Interviewer: The target is a DUF3764 domain-containing protein from a Deltaproteobacteria bacterium, and the binder is a minibinder of 67 residues. Here are the starting sequences.
Target: MKILASAKITKGWDHWKSVFESDRHKQIRSDAGVDVVGYGYHPETGRAYVVQEVVSMETMQKVMVENQNALDEVGVDMSTMQMIPLEG
Starting binder: MKKKTLKQLKEGVEHLINQIANIIEYGEENGKSLEEVRKETKGIKEMLLELYKEIKEREKKEKGEKQ

This is the structural model for those sequences.
């Protein structure tokens, strides 16, 4: 399913982008069946946004719980996480 | 009409993301219902889905063509 995911970033946009594009984080997403189309930064809210296809909302939530260290590395505040379905 | 580059398509995604984010932020600040926000973002979400498809098709072609 295709979603728009977002969360406030905690380590700055340049850091977020560098870690997000790393081979390690690409591998984590590949293993989880996540397919990223694009991403952006919203300065007024301090949120990074990702347009991606995931297996399901439930699977994506499980992946995030299982990879909390990776989310800490990229610098997101998980309490602010939002996932918006693009279909429907 | 000229065909956009892959970079331009991805810049389009960033622009649409900002539009959705502004609508969501405005709705939260003004107490809008989830239904209202879904209605206001629907057209932009449809444009994102179209861009998603085109970007994925283009990436597949560029990797396979070795251009």
């Amino acid at each position: 399913m295709k979603i728009l995911a977002s969360a406030k970033i905690t380590k700055g946009w340049d850091h977020w982008k560098s870690v997000f594009e790393s081979d390690r984080h690409k591998q984590i997403r590949s293993d989880a069946g996540v397919d990223v189309v694009g991403y952006g930064y919203h300065p007024e809210t301090g949120r990074a946004y990702v347009v991606q296809e995931v297996v399901s909302m439930e699977t994506m939530q499980k992946v995030m719980v299982e990879n909390q260290n990776a989310l800490d590395e990229v610098g997101v505040d998980m309490s602010t996480m939002q996932m918006i379905p693009l279909e429907g | 009409m000229k065909k956009k580059t892959l970079k331009q398509l991805k810049e389009g995604v960033e622009h649409l993301i900002n539009q959705i984010a502004n609508i969501i932020e405005y709705g939260e600040e003004n107490g809008k219902s989830l239904e209202e926000v879904r209605k206001e973002t629907k057209g932009i979400k449809e444009m994102l889905l179209e861009l998603y498809k085109e970007i994925k098709e283009r990436e597949k072609k560029e990797k396979g063509e070795k251009q």
Where on the target does the binder sit?

Designer: Mostly on beta strands. The target's Val37, Gly38, Tyr39, Tyr49 and Val51 offer a largely nonpolar surface, with Asp35, His42 and Glu44 adding polar and charged spots around it. Two binder helices cover this. Helix 1 brings Val13, Ile17, Ile20, Ala21, Asn22 and Glu25; helix 2 brings Lys45, Leu49, Tyr52, Ile55 and Lys56. Everything we discuss, structures and outcomes alike, is computed by a prediction model, and no experiment has tested it.

Interviewer: Start with p.Glu14Arg together with p.Ile55Met. Can you tell me whether this pair improves or worsens binding to the target?

Designer: The prediction is that it worsens it, by a large margin. In the starting design, Glu14 on helix 1 only grazes the target's Tyr39 and Gly40, while Ile55 on helix 2 rests against Val37. The model can't place the variant reliably, so there are no new contacts to read. One mutation reverses a charge and the other swaps one nonpolar side chain for another, but nothing here separates their effects. The starting design remains the best design so far.

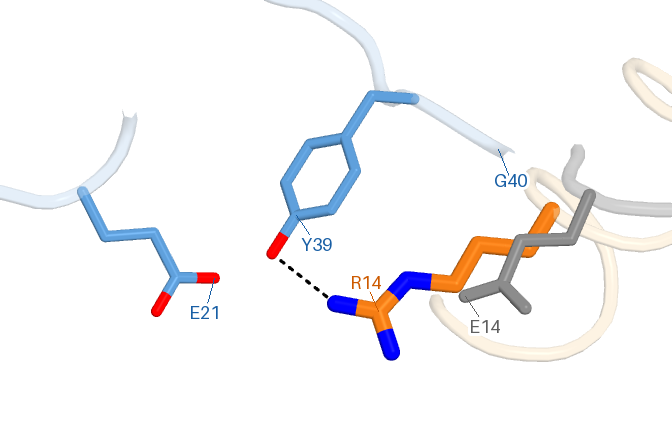
Close-up of p.Glu14Arg, with the old side chain in gray, the new one in orange and the target's Glu21, Tyr39 and Gly40 in blue. These views use one predicted model apiece and draw its polar contacts as dashes; the text goes by what most predictions agree on, which may be fewer bonds.

Interviewer: Next is p.Ile17Ala, in the middle of helix 1. Could you please describe how this variant fares against the target compared with the best design so far?

Designer: It is predicted to fare worse. Ile17 lies across the target's Tyr39, Tyr49 and Val51, and with alanine the model no longer settles on a dependable pose. Alanine is probably too small to cover what isoleucine covers. The mutation is dropped.

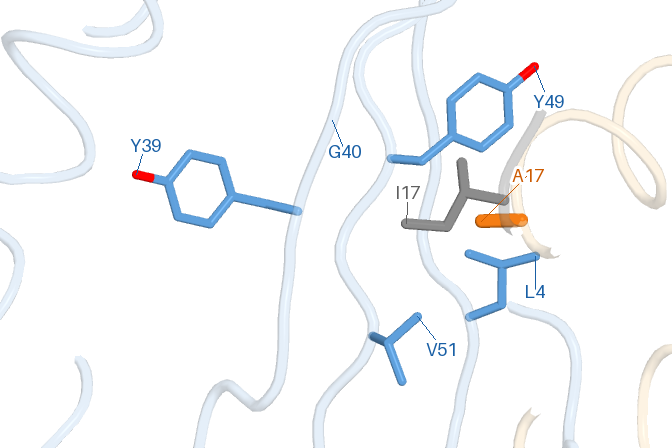
Close-up of p.Ile17Ala, with the target's Leu4, Tyr39, Gly40, Tyr49 and Val51.

Interviewer: Now helix 2, with p.Tyr52His. Explain whether this variant gains or loses affinity for the target compared with the best design so far.

Designer: It gains affinity, according to the prediction. Tyr52 packs against the target's Lys2, Val37 and Glu53 and hydrogen-bonds to Asp35 and Glu53. His52 gives up Lys2 and Glu53 but keeps Asp35 and Val37, and its side chain adds hydrogen bonds to the backbone of Val36 and Val37. A smaller, more polar ring may simply suit this stretch better. Elsewhere the changes are mixed: Glu25 gains a hydrogen bond to Tyr49, while Ile20 loses its contact with Leu4. His52 is carried forward.

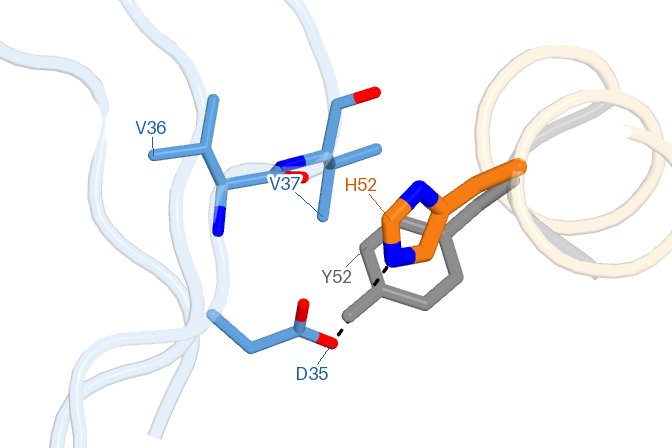
Close-up of p.Tyr52His, with the old binder laid onto the new pose and the target's Asp35, Val36 and Val37.

Interviewer: Back on helix 1, take p.Ala21Phe with p.Glu25Met. Can you tell me whether the pair improves or worsens binding to the target?

Designer: It worsens it, and the predicted drop is large. Ala21 sits against the target's His42 and Tyr49. Glu25 touches His42 and Thr45 and hydrogen-bonds to Tyr49. The variant has no trustworthy pose. Phenylalanine is much bulkier than alanine, and methionine removes a charge, so either mutation could be to blame. Neither is kept.

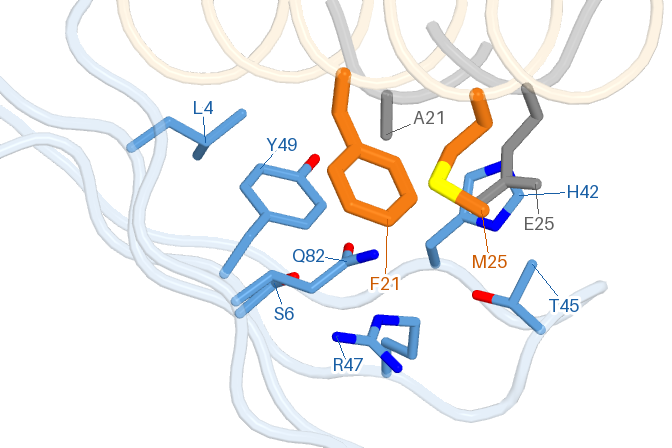
Close-up of p.Ala21Phe and p.Glu25Met, with the target's Leu4, Ser6, His42, Thr45, Arg47, Tyr49 and Gln82.

Interviewer: Then consider p.Ala21Leu alone. Could you please describe how it fares compared with the best design so far?

Designer: Far worse, by prediction. Again the model finds no reliable placement for a design whose Ala21 otherwise rests on the target's His42 and Tyr49. With a single mutation, the result belongs to this position: there is probably little room for a larger side chain. Ala21 stays.

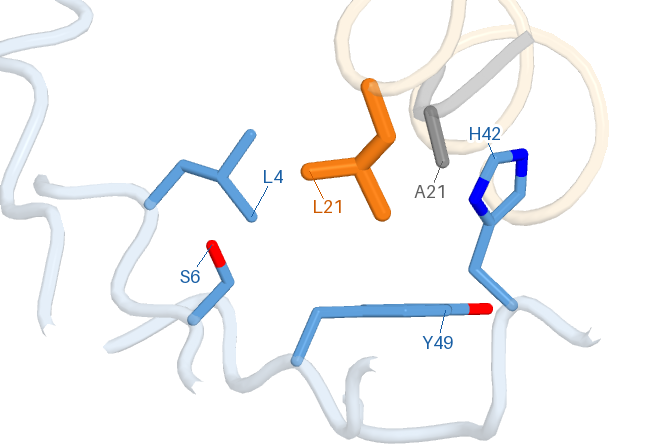
Close-up of p.Ala21Leu, with the target's Leu4, Ser6, His42 and Tyr49.

Interviewer: The next variant combines p.Ile17Leu with p.His52Tyr, which restores the starting residue at 52. Explain whether it gains or loses affinity for the target compared with the best design so far.

Designer: It is predicted to lose affinity, and heavily. Ile17 touches the target's Gly38, Tyr39, Gly40, Tyr49 and Val51, while His52 holds Asp35 and the backbone of Val36 and Val37. No confident arrangement replaces those contacts. Leucine has the same size as isoleucine but a different shape, which may matter, though the two mutations can't be told apart. Ile17 and His52 both remain.

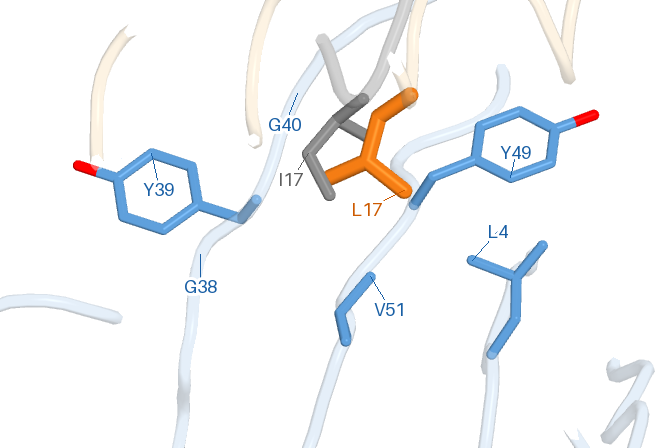
Close-up of p.Ile17Leu, with the target's Leu4, Gly38, Tyr39, Gly40, Tyr49 and Val51.

Interviewer: Near the end of helix 2, there is p.Lys56His. Can you tell me whether it improves or worsens binding to the target?

Designer: Neither; the prediction is neutral. Lys56 forms a salt bridge with the target's Asp35, and His56 makes no lasting contact at all. That salt bridge seems to contribute little, perhaps because His52 also engages Asp35. The mutation isn't adopted, so Lys56 stays.

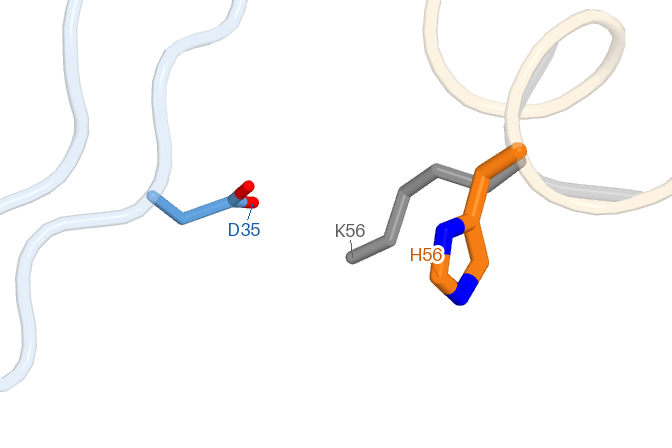
Close-up of p.Lys56His, with the target's Asp35.

Interviewer: On helix 1 again, p.Asn22Asp comes with p.Ile24Val. Could you please describe how this variant fares compared with the best design so far?

Designer: It is expected to fare better. Asp22 keeps the hydrogen bond to the target's His42, though it also sits near Glu44, which has the same charge. Val24 touches Leu4 only lightly, where Ile24 packs against it. Those local changes don't explain the gain. Other contacts do appear: Ile20 returns to Leu4, Arg38 reaches Pro85 and Leu48 reaches Val51. Both mutations are carried forward, with the credit unassigned.

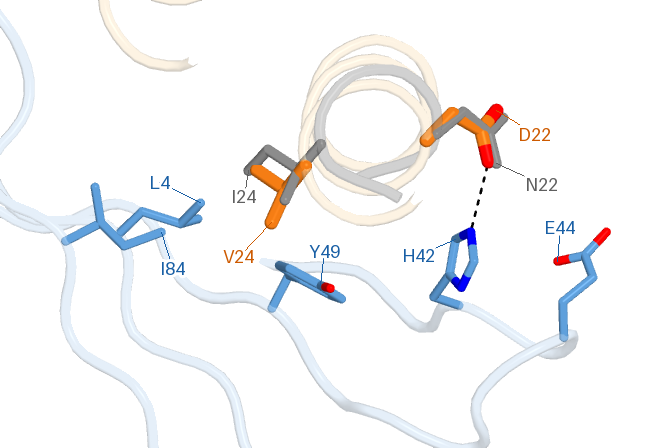
Close-up of p.Asn22Asp and p.Ile24Val, with the target's Leu4, His42, Glu44, Tyr49 and Ile84.

Interviewer: Now two nonpolar residues become polar: p.Val13Arg and p.Ile17Thr. Explain whether this variant gains or loses affinity for the target compared with the best design so far.

Designer: The prediction is a gain in affinity. Val13 touches only the target's Gly38; Arg13 covers Val37 as well and hydrogen-bonds to Tyr39. Thr17 gives up Val51 but keeps Gly38, Tyr39, Gly40 and Tyr49, and its side chain hydrogen-bonds to the backbone of Tyr39. Together, the two side chains seem to satisfy polar groups around Tyr39 without giving up most of the packing. Both are carried forward, and their shares can't be separated.

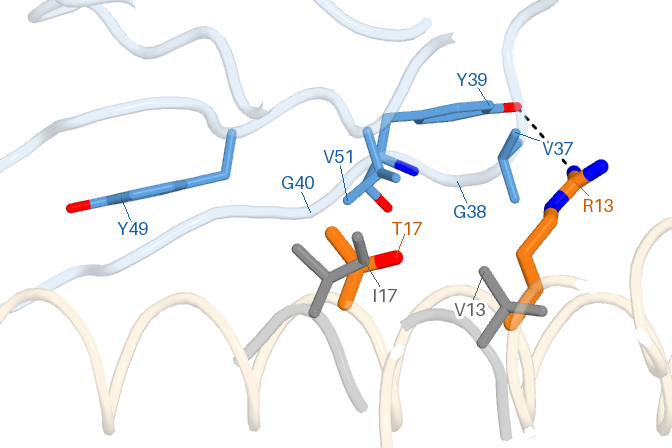
Close-up of p.Val13Arg and p.Ile17Thr, with the target's Val37, Gly38, Tyr39, Gly40, Tyr49 and Val51.

Interviewer: Position 13 changes again in p.Arg13Tyr, alongside p.Asp22Leu. Can you tell me whether the pair improves or worsens binding to the target?

Designer: It worsens it, with a large predicted loss. Arg13 packs on the target's Val37 and Gly38 and hydrogen-bonds to Tyr39, while Asp22 hydrogen-bonds to His42. The variant has no pose worth interpreting. Both mutations remove a charge, and leucine's side chain can't hydrogen-bond, but the result doesn't say which one matters more. Arg13 and Asp22 stay.

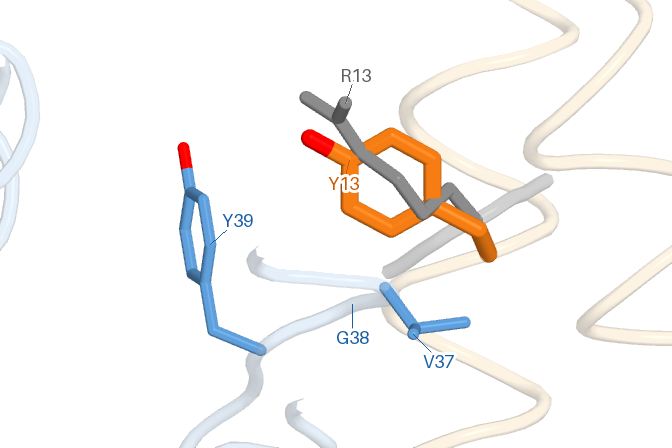
Close-up of p.Arg13Tyr, with the target's Val37, Gly38 and Tyr39.

Interviewer: What about p.Glu14Leu? Could you please describe how it fares compared with the best design so far?

Designer: About equally, by prediction. Glu14 now forms a salt bridge with the target's Lys17, whereas Leu14 packs on Trp13 and Gly40. Nonpolar contact probably makes up for the lost charge pairing. Nearby, Arg13 loses its hydrogen bond to Tyr39, and Ile20 shifts from Leu4 to Val51. With no clear advantage, the mutation is left out.

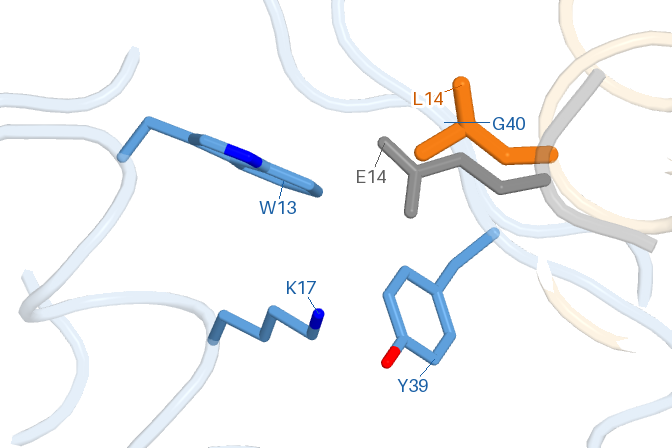
Close-up of p.Glu14Leu, with the target's Trp13, Lys17, Tyr39 and Gly40.

Interviewer: Further along helix 1 is p.Ile20Asn. Explain whether this variant gains or loses affinity for the target compared with the best design so far.

Designer: It is predicted to lose a great deal of affinity. Ile20 packs on the target's Leu4, and the asparagine variant has no dependable pose. A polar side chain is likely a poor match for a nonpolar neighbor. Ile20 stays.

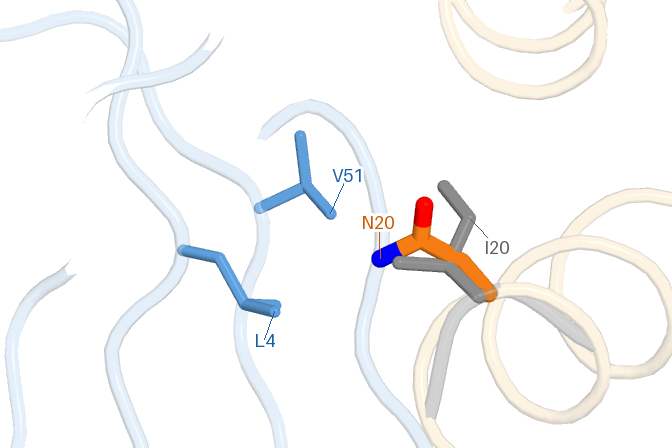
Close-up of p.Ile20Asn, with the variant laid onto the earlier design's pose and the target's Leu4 and Val51.

Interviewer: The next pair, p.Val24Ile and p.His52Tyr, restores two starting residues. Can you tell me whether it improves or worsens binding to the target?

Designer: It worsens it, again by a large predicted margin. Yet the local contacts look respectable: Ile24 keeps the target's Leu4 and adds Ile84, and Tyr52 keeps its hydrogen bond to Asp35 while packing on Asp35, Val36 and Val37. The losses lie elsewhere, including Glu14's salt bridge with Lys17 and Ile20's contact with Leu4. The contacts don't fully explain so large a drop, nor which mutation drives it. Val24 and His52 are retained.

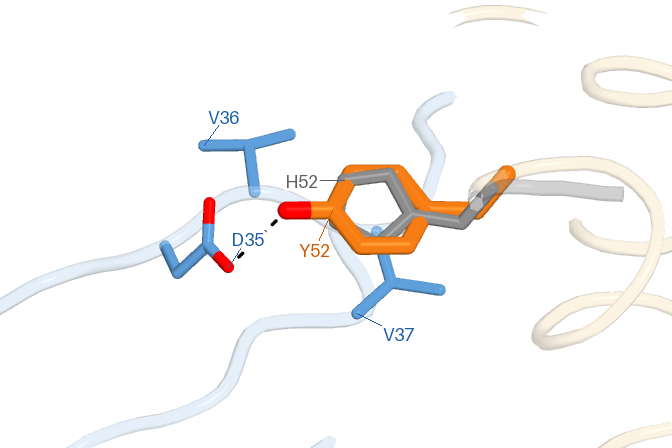
Close-up of p.His52Tyr, with the target's Asp35, Val36 and Val37.

Interviewer: On helix 2, p.Arg38Leu is paired with p.Leu49Phe. Could you please describe how this variant fares compared with the best design so far?

Designer: The prediction puts them about level. Arg38's side chain hydrogen-bonds to the backbone of the target's Pro85; Leu38 packs on Leu86 and Glu87 instead. Phe49 keeps Leu49's contacts with Lys2 and Val37 and adds Glu53. Those gains may be offset by losses on helix 1, where Glu14 gives up its salt bridge with Lys17. Neither mutation is adopted.

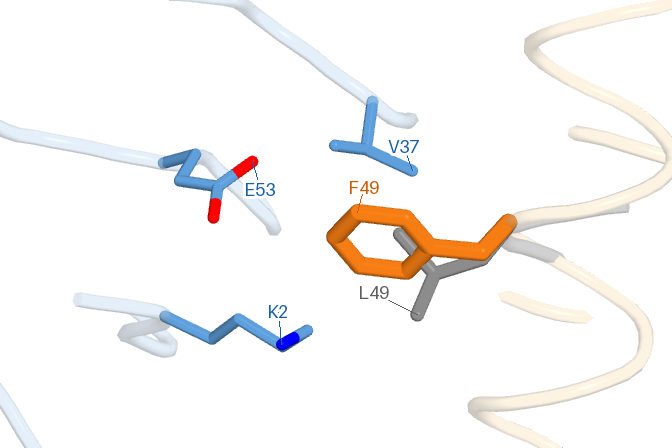
Close-up of p.Leu49Phe, with the target's Lys2, Val37 and Glu53.

Interviewer: Now p.Glu11Asp with p.Thr41Ile. Explain whether this variant gains or loses affinity for the target compared with the best design so far.

Designer: It gains affinity, the model predicts. Position 11 has no steady contact with the target before or after, and position 41 only brushes Leu86 either way. Glu14 gains packing and a hydrogen bond with Trp13, but Asp22 loses its hydrogen bond to His42. The contacts leave the improvement largely unexplained. Both mutations are carried forward.

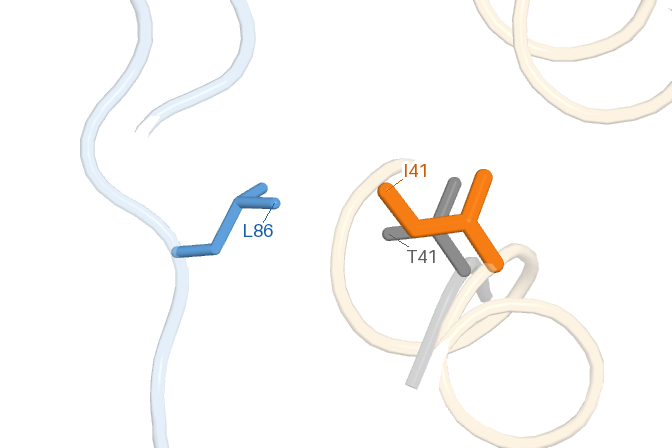
Close-up of p.Thr41Ile, with the target's Leu86.

Interviewer: And p.Glu14Trp? Can you tell me whether it improves or worsens binding to the target?

Designer: It worsens it, by prediction. Glu14 pairs with the target's Lys17 and both packs on and hydrogen-bonds to Trp13. Trp14 touches more residues, namely Trp13, Tyr39, Gly40 and Tyr41, but the salt bridge goes. Arg13 and Thr17 also lose their hydrogen bonds to Tyr39. The large side chain probably disturbs its neighbors. Glu14 stays.

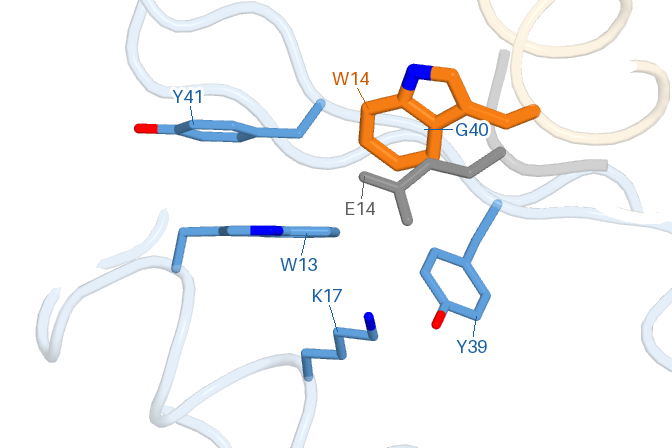
Close-up of p.Glu14Trp, with the target's Trp13, Lys17, Tyr39, Gly40 and Tyr41.

Interviewer: So which design comes out on top?

Designer: The one carrying p.Glu11Asp, p.Val13Arg, p.Ile17Thr, p.Asn22Asp, p.Ile24Val, p.Thr41Ile and p.Tyr52His. It is predicted to bind far better than the starting design.
Final binder: MKKKTLKQLKDGREHLTNQIADIVEYGEENGKSLEEVRKEIKGIKEMLLELHKEIKEREKKEKGEKQ

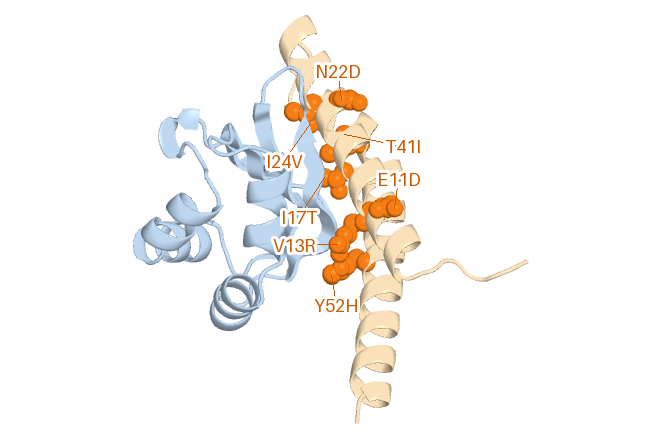
The whole final complex, with the target in pale blue, the binder in pale orange and the side chains that differ from the start as orange spheres.

Interviewer: What does this target want from a binder, then?

Designer: On helix 1, the predictions favor a small residue at 21, against the target's His42 and Tyr49; leucine alone is costly there. Position 20 wants a nonpolar side chain near Leu4, not asparagine. At 17, threonine works alongside Arg13, combining packing with a hydrogen bond to the backbone of Tyr39, while alanine falls short. Arginine at 13 looks favorable, but it is only tested together with other changes. Position 14 accepts glutamate or leucine, but tryptophan is predicted to hurt.

On helix 2, histidine at 52 is the clearest gain, meeting Asp35 and the neighboring backbone. Leu48 and Leu49 supply nonpolar cover around Val37, and phenylalanine at 49 appears tolerable. Lys56 can pair with Asp35, though losing that pairing costs little. The broad advice is to match the nonpolar strands with side chains that fit, place polar groups where Tyr39 and Asp35 can use them, and avoid adding bulk just to gain contacts. The benefits at 11, 22, 24 and 41 come from paired mutations, so their individual value remains open.